# Mutating a minibinder against an AbiEii/AbiGii family toxin

The target was a nucleotidyl transferase AbiEii/AbiGii toxin family protein from Lacticaseibacillus paracasei.

Target sequence: MIQESSFTTNWYTSLEKNYRNLDHNLLDKVTHALYLLENITDTHLKFVFKGGTCLLLLLRGIKRFSIDIDIIITNEISKDDLSSTFQTIIDQSLFTHFEEQLRYRSGIPKAHFKFFYPSPLDGTESYVLLDVLFEKSPYNRLIELSIDGPFIETLPPNNTVLVPDVESVLGDKLTAFAPNTSGIPYSKGKEMEIIKQLFDIESLFDQALDCNNKVTT

Starting binder sequence: MFKILAVLILRIIRRIRKLIREYENSDSPNAAKKLKSLRDALAYLEQLAIDLGLDPDDENYEFPPIPDDGRIHFYKFEWGGGSLYFASPYKN

Predicted starting complex, target first:
């Protein structure tokens, strides 16, 4: 389980002996994001952890910062039951409250939340973004990973989470680059999203090739 | 930090080309479907490289050197009002 020492300025400073140019604001957000993820695993929700922050668990070593939690909830749940589940997380964790962020999107069952916490950096209010899809998992293969890593202190037993395997994530990202996307890299404010996808593709590709080399098929 | 992006794109192109060659020689039941997706992705990335003024066949690309001090070094890349904060791909 993630230890409360992970949410301290002393912990953030101690990581500088292994990391150069470490941004404490991003570190603070990623530690609280993983803490939210751990609290979600203690609920009755059936879900898959995906997106950029999933790569912190899936890839060997840290490749990039990502600070949001993206999940696919695979069991049927009402909005009222989901809100009650999130309120239980609030009552049992360091988070102080949550808010649903209204976004209008047609044809896709989505929800977006902020989970608020007092930041140890200056005591001001910060938040973790939680993005939820309500669907069956689209991934070919899921694996179970421990919630652990270099940015959090944990003591066994560690909570675990279902994530897509490296090849499933790589295949999904390569499909997103299909020919229906073209043009200038910075059009309509999508430039950084494209760059992040390319960076993730490279990281996943290196790890997929290493796994294939080690495991003779 | 546009040079780092150029190196990433060209490296991904080379990796996809290698993977296509491996699937062309594979008896895997899903090889034909994966080949179509990989060829479509490669065509997009080759055009993106050209649009950025790169040669997609360039094999003389390298990441900038980093200090060998036993630490993982983070870099920040900013484009279009957003940022990417990432570890150097060379030394861990």
């Amino acid at each position: 389980m993630i230890q409360e020492s992970s949410f301290t300025t002393n912990w953030y400073t101690s990581l500088e002996k292994n990391y150069r140019n470490l941004d404490h604001n991003l570190l603070d957000k990623v530690t609280h994001a993983l803490y939210l993820l751990e609290n979600i695993t203690d609920t009755h929700l059936k879900f898959v952890f995906k997106g950029g922050t999933c790569l912190l668990l899936l890839l060997r070593g840290i490749k990039r910062f990502s600070i949001d939690i993206d999940i696919i909830i695979t069991n049927e749940i009402s909005k009222d039951d989901l809100s009650s589940t999130f309120q239980t997380i609030i009552d049992q964790s360091l988070f102080t409250h949550f808010e649903e962020q209204l976004r209008y999107r047609s044809g896709i069952p989505k929800a977006h939340f902020k989970f608020f916490y007092p930041s140890p950096l200056d005591g001001t209010e910060s938040y973790v973004l939680l993005d939820v899809l309500f669907e069956k998992s689209p991934y070919n293969r899921l694996i179970e990973l421990s919630i652990d890593g270099p940015f959090i202190e944990t003591l066994p037993p560690n909570n675990t989470v279902l994530v897509p395997d490296v090849e499933s994530v790589l295949g999904d990202k390569l499909t997103a680059f299909a020919p229906n996307t073209s043009g200038i890299p910075y059009s309509k404010g999508k430039e950084m999203e494209i760059i992040k996808q390319l960076f993730d593709i490279e990281s996943l590709f290196d790890q997929a090739l290493d796994c294939n080399n080690k495991v003779t098929t | 930090m546009f040079k780092i992006l150029a190196v990433l794109i060209l490296r991904i192109i080379r990796r996809i080309r290698k993977l296509i060659r491996e699937y062309e020689n594979s008896d895997s039941p899903n090889a034909a479907k994966k080949l179509k997706s990989l060829r479509d992705a490669l065509a997009y990335l080759e055009q993106l490289a050209i649009d950025l003024g790169l040669d997609p066949d360039d094999e003389n690309y390298e990441f900038p050197p980093i200090p060998d001090d036993g630490r993982i070094h983070f870099y920040k890349f900013e484009w279009g009002g957003g940022s990417l904060y990432f570890a150097s791909p060379y030394k861990n």

Every structure was predicted, and every outcome came from comparing computed interfaces rather than from measurement.

## I12A and L19M

The mutant carrying I12A and L19M ranked about the same as the start, which remained the working design. In binder helix 1, I12 had lain against target L198, I201 and E202, whereas alanine made only a backbone hydrogen bond to E202. M19 covered target F205 as leucine had. The contacts did not explain why the lost packing cost so little.

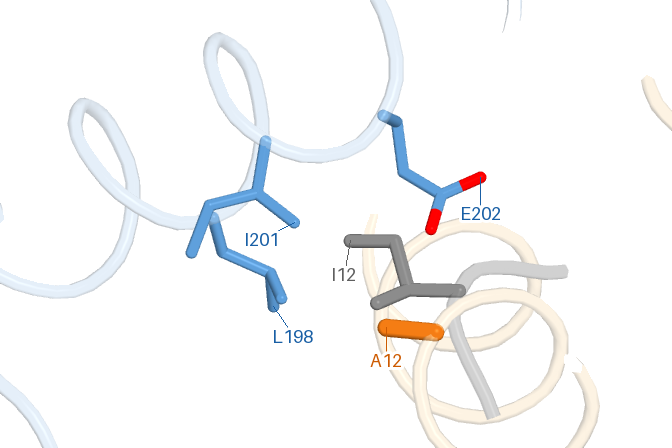
I12A beside target L198, I201 and E202, with the old side chain gray, the new one orange and target residues blue. The close-ups each come from a single predicted structure, whose polar contacts are dashed; some don't hold up in repeat predictions, and the text doesn't count them.

## I16V and D40T

I16V with D40T left the ranking essentially unchanged and was not kept. In helix 1, valine settled against target F205, which isoleucine had only grazed. In helix 2, threonine loosened the contact that aspartate had made with target P179. These small shifts may have been unimportant or may have cancelled.

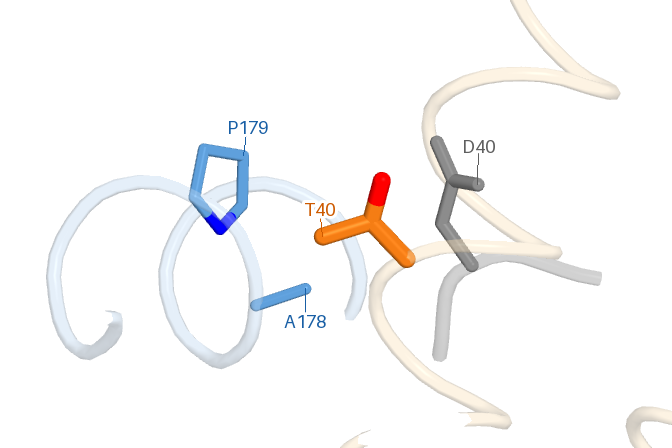
D40T near target A178 and P179.

## L19F and I72S

Combining L19F and I72S ranked neither better nor worse, so the working design stood. The larger F19 reached target L209 as well as F205. In the binder's loop, S72 retained contact with target Y19 and backbone hydrogen bonds with N18 and R20. Such bonds use no side-chain atoms, which probably made this position tolerant.

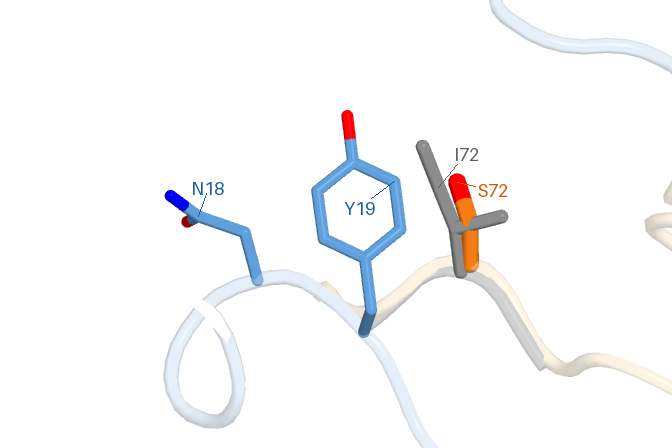
I72S alongside target N18 and Y19.

## I12K and L84W

The I12K and L84W mutant ranked worse and was dropped. K12 left target L198 and I201 and formed a salt bridge with E202, while binder R11 lost its own bridge to that glutamate. In strand 2, W84 gave up target R64 and F199, kept M192 and gained K196. Either loss of hydrophobic packing could have been responsible, and the new salt bridge merely replaced an old one.

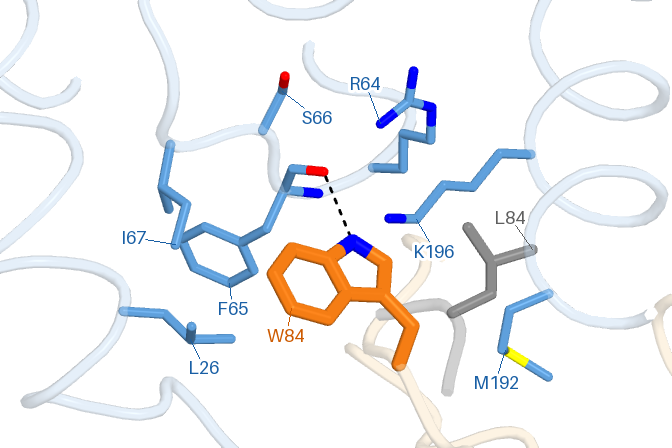
L84W among target residues including R64, F65, M192 and K196.

## E78D and F86Y

With E78D and F86Y, the binder ranked far better and became the working design. In strand 1, the shorter D78 lost a marginal contact with target M192. In strand 2, Y86 lay against target R64 and F199 just as phenylalanine had. Tyrosine adds a polar hydroxyl to the ring, which might suit a site beside arginine, but the contacts neither explained the gain nor assigned it to one mutation.

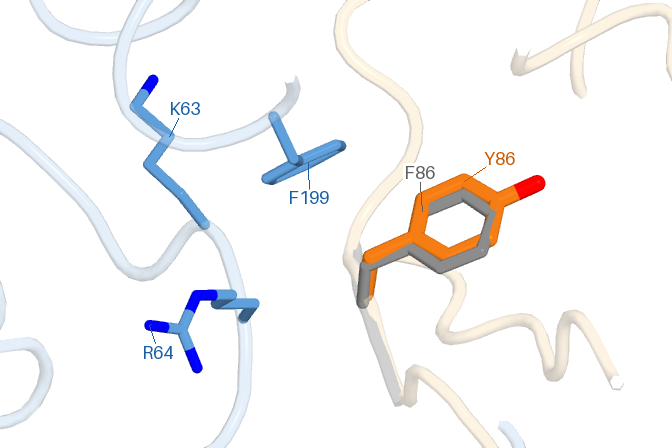
F86Y with target K63, R64 and F199.

## L8I and Y85T

L8I plus Y85T ranked better, and both were carried forward. In helix 1, I8 added target L198 to its contacts with F199 and E202. Nearby, binder I4 reached target F199, and binder R15 hydrogen-bonded to the backbone of target E202. In strand 2, T85 preserved the packing against target L26 and F65 and the backbone pairing with F65. A snugger helix or threonine's preference for strands may have helped.

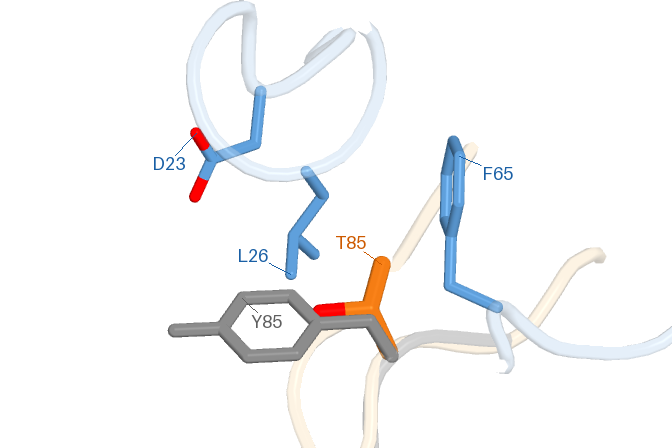
Y85T near target D23, L26 and F65.

## R15N and L84M

The R15N and L84M mutant ranked level with the new working design and was set aside. In helix 1, N15 kept only its contact with target F205, losing, among other interactions, salt bridges to E202 and D206. M84 retained target R64 and F199 and added K196. The bridges were perhaps dispensable, unless methionine compensated for them.

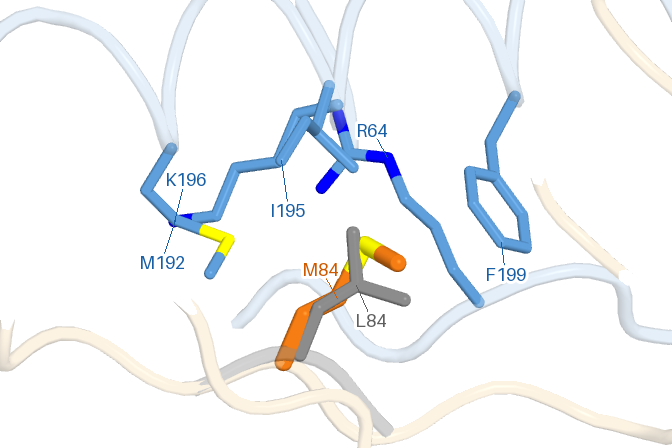
L84M amid target R64, M192, I195, K196 and F199.

## I9D and L48T

Introducing I9D and L48T made the binder rank far worse, and neither was kept. In helix 1, I9 had rested on target L198, whereas aspartate found no lasting partner. In helix 2, residue 48 traded glancing contacts with target P185 and L198 for one with Y186. Placing a charge beside a hydrophobic patch was a plausible cost, although L48T may also have mattered.

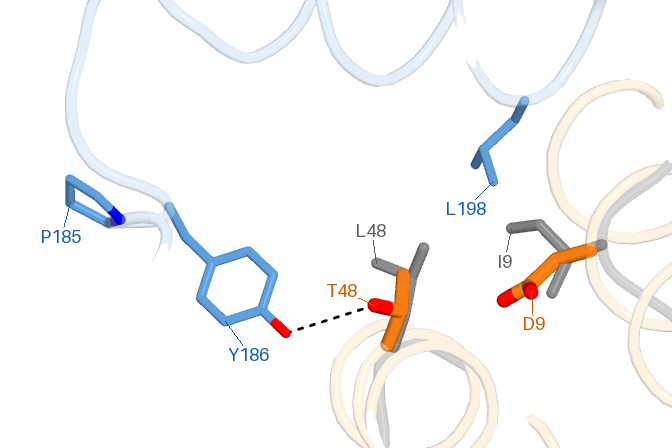
L48T and I9D with target P185, Y186 and L198.

## D51G and A87Q

D51G and A87Q made no appreciable difference to the ranking and were not adopted. Glycine in helix 2 removed only a faint contact with target I184. In strand 2, Q87 kept alanine's packing and backbone pairing with target K63, suggesting that the backbone mattered more here than side-chain size.

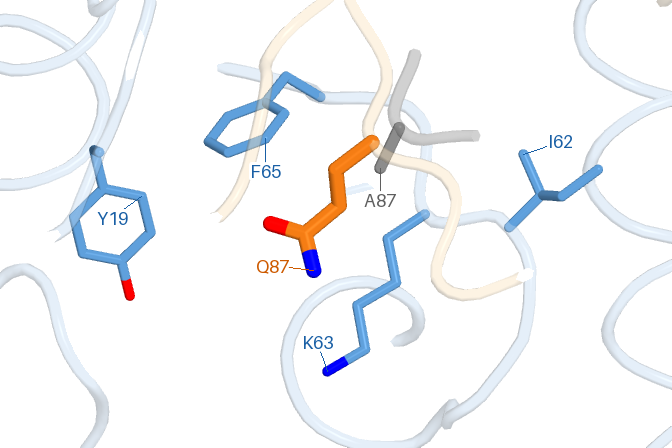
A87Q beside target Y19, I62, K63 and F65.

## F77E and L84M

Pairing F77E with L84M ranked worse, leaving the working design in place. In strand 1, F77 had covered target I195, while glutamate only brushed M192. M84 added target M192, I195 and K196 to leucine's contacts. Because L84M had been tolerated alongside R15N, exchanging an aromatic ring for a charge was the likelier cause.

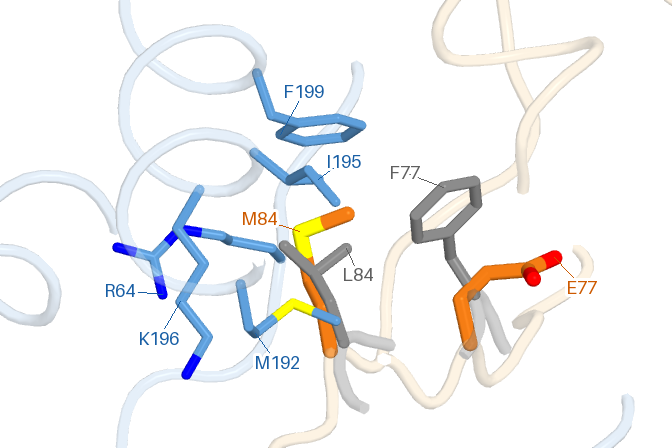
L84M and F77E among target R64, M192, I195, K196 and F199.

## I12A and L48V

The mutant with I12A and L48V ranked far worse and was discarded. A12 again lost target L198 and I201, while V48 moved against target Y186. I12A had been tolerated earlier, though with another partner mutation and in the starting design. Suspicion therefore fell partly on position 48, where valine, like threonine, is β-branched and suits a helix less well than leucine.

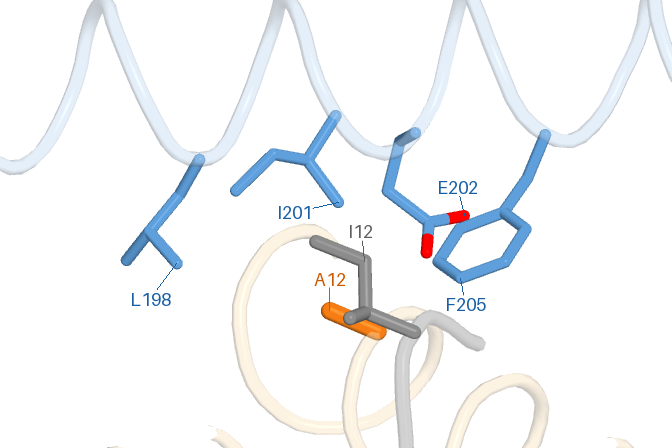
I12A facing target L198, I201, E202 and F205.

## D40Y and F74V

After D40Y and F74V, the ranking hardly moved and the working design stayed. Y40 made firmer contact with target A178. In strand 1, V74 lost target Y19, N21 and I62 but held L22, F65 and the backbone bond with R20. Those remaining contacts may have sufficed, or the tyrosine may have offset the loss.

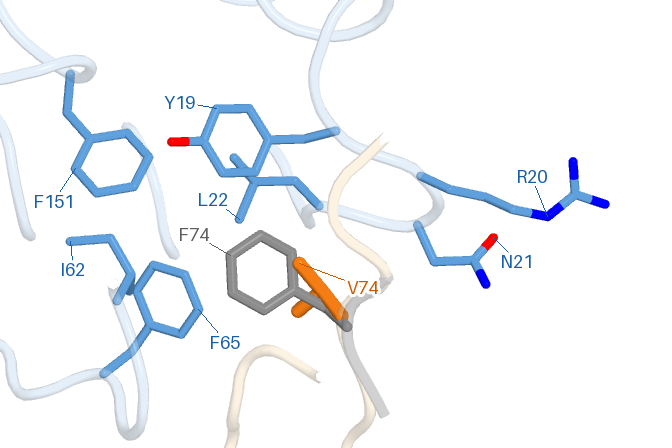
F74V among target residues including Y19, R20, L22, I62 and F65.

## L5Y and A41P

Together, L5Y and A41P ranked far worse and were rejected. In helix 1, Y5 touched target I195 as leucine had, and in helix 2, P41 gained packing against target L174 and F177. Proline lacks the backbone NH that helical hydrogen bonding requires, so it may have strained the helix despite these contacts. A cost from the bulkier tyrosine could not be excluded.

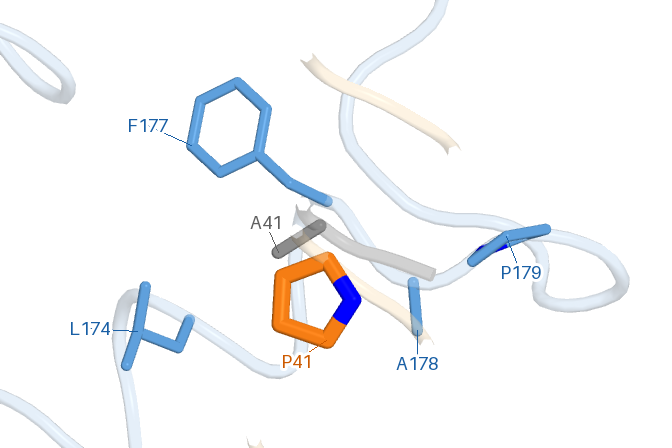
A41P next to target L174, F177, A178 and P179.

## L45I and L84Q

The L45I and L84Q combination ranked worse and was not retained. In helix 2, I45 maintained the contact with target F177. Q84 hydrogen-bonded to the backbone of target F65 but exchanged R64 and F199 for M192 and K196. Tryptophan had also lost R64 and F199, whereas methionine had kept them, hinting that a new hydrogen bond did not replace this packing.

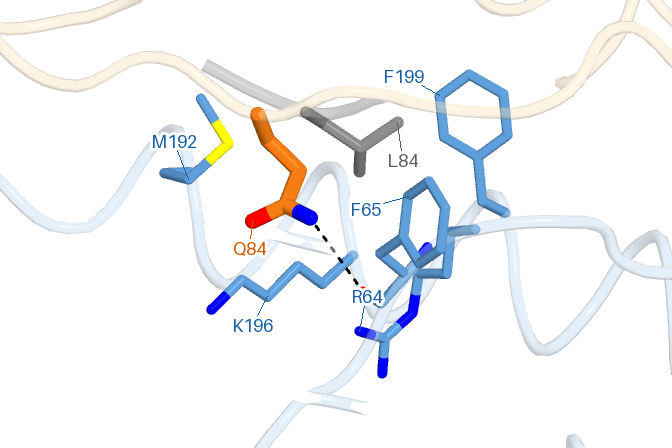
L84Q with target R64, F65, M192, K196 and F199.

## T85L and N92L

T85L with N92L ranked far worse, so the working design was unchanged. L85 kept threonine's contacts with target L26 and F65, and terminal residue 92 had no stable target contact in either form. Binder F74 shifted from target N21 and I62 toward L26. Leucine may have seated the strand differently, but the contacts gave no clear reason for so large a drop.

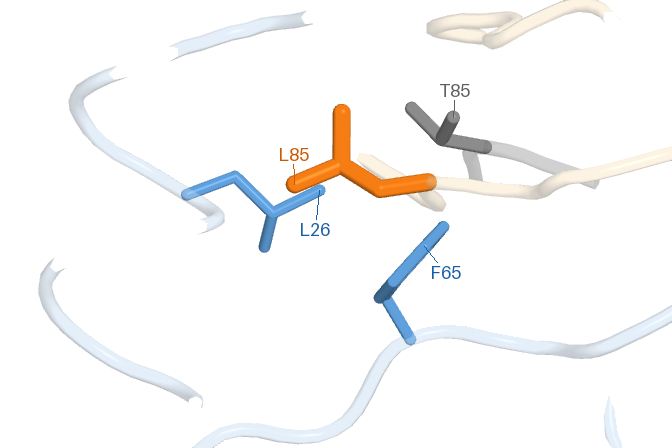
T85L beside target L26 and F65.

## The final design

The best design carried L8I, E78D, Y85T and F86Y. It ranked far better than the start, and its interface was predicted with confidence.

Final sequence: MFKILAVIILRIIRRIRKLIREYENSDSPNAAKKLKSLRDALAYLEQLAIDLGLDPDDENYEFPPIPDDGRIHFYKFDWGGGSLTYASPYKN

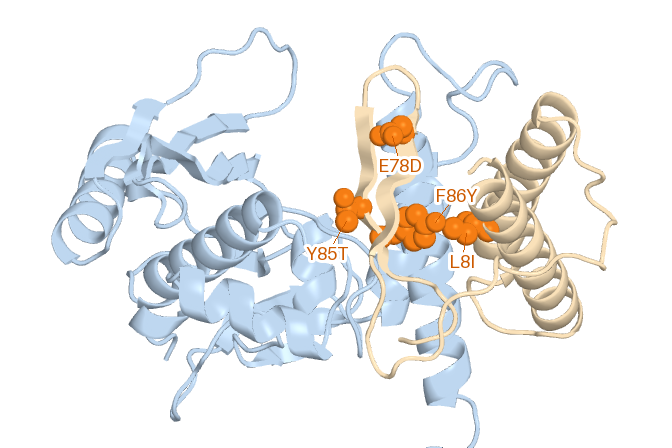
The final complex, with the target pale blue, the binder pale orange and side chains that differ from the start as orange spheres.

## What this target wanted from a binder

The predictions favored hydrophobic side chains along the target helix bearing I195, L198, F199 and F205. Binder I4, L5, I8, I9, I12, I16 and L19 supplied them, joined by aromatic F77 and W79, while Y44 and L45 covered target F177. Binder R11 and R15 paired with target E202 and D206, although R15 appeared replaceable.

Against the target's loops, the favored design made backbone hydrogen bonds through binder positions 72, 74, 85 and 87. Side chains could vary at 72, 74 and 87, but the predictions preferred designs with leucine or methionine at 84, threonine at 85 and tyrosine at 86, the last together with aspartate at 78.

They disfavored designs with charges at binder positions 9, 12 or 77, proline at 41, β-branched residues at 48, tryptophan or glutamine at 84, or leucine at 85. Because the mutations came in pairs, each single-position preference remained an inference.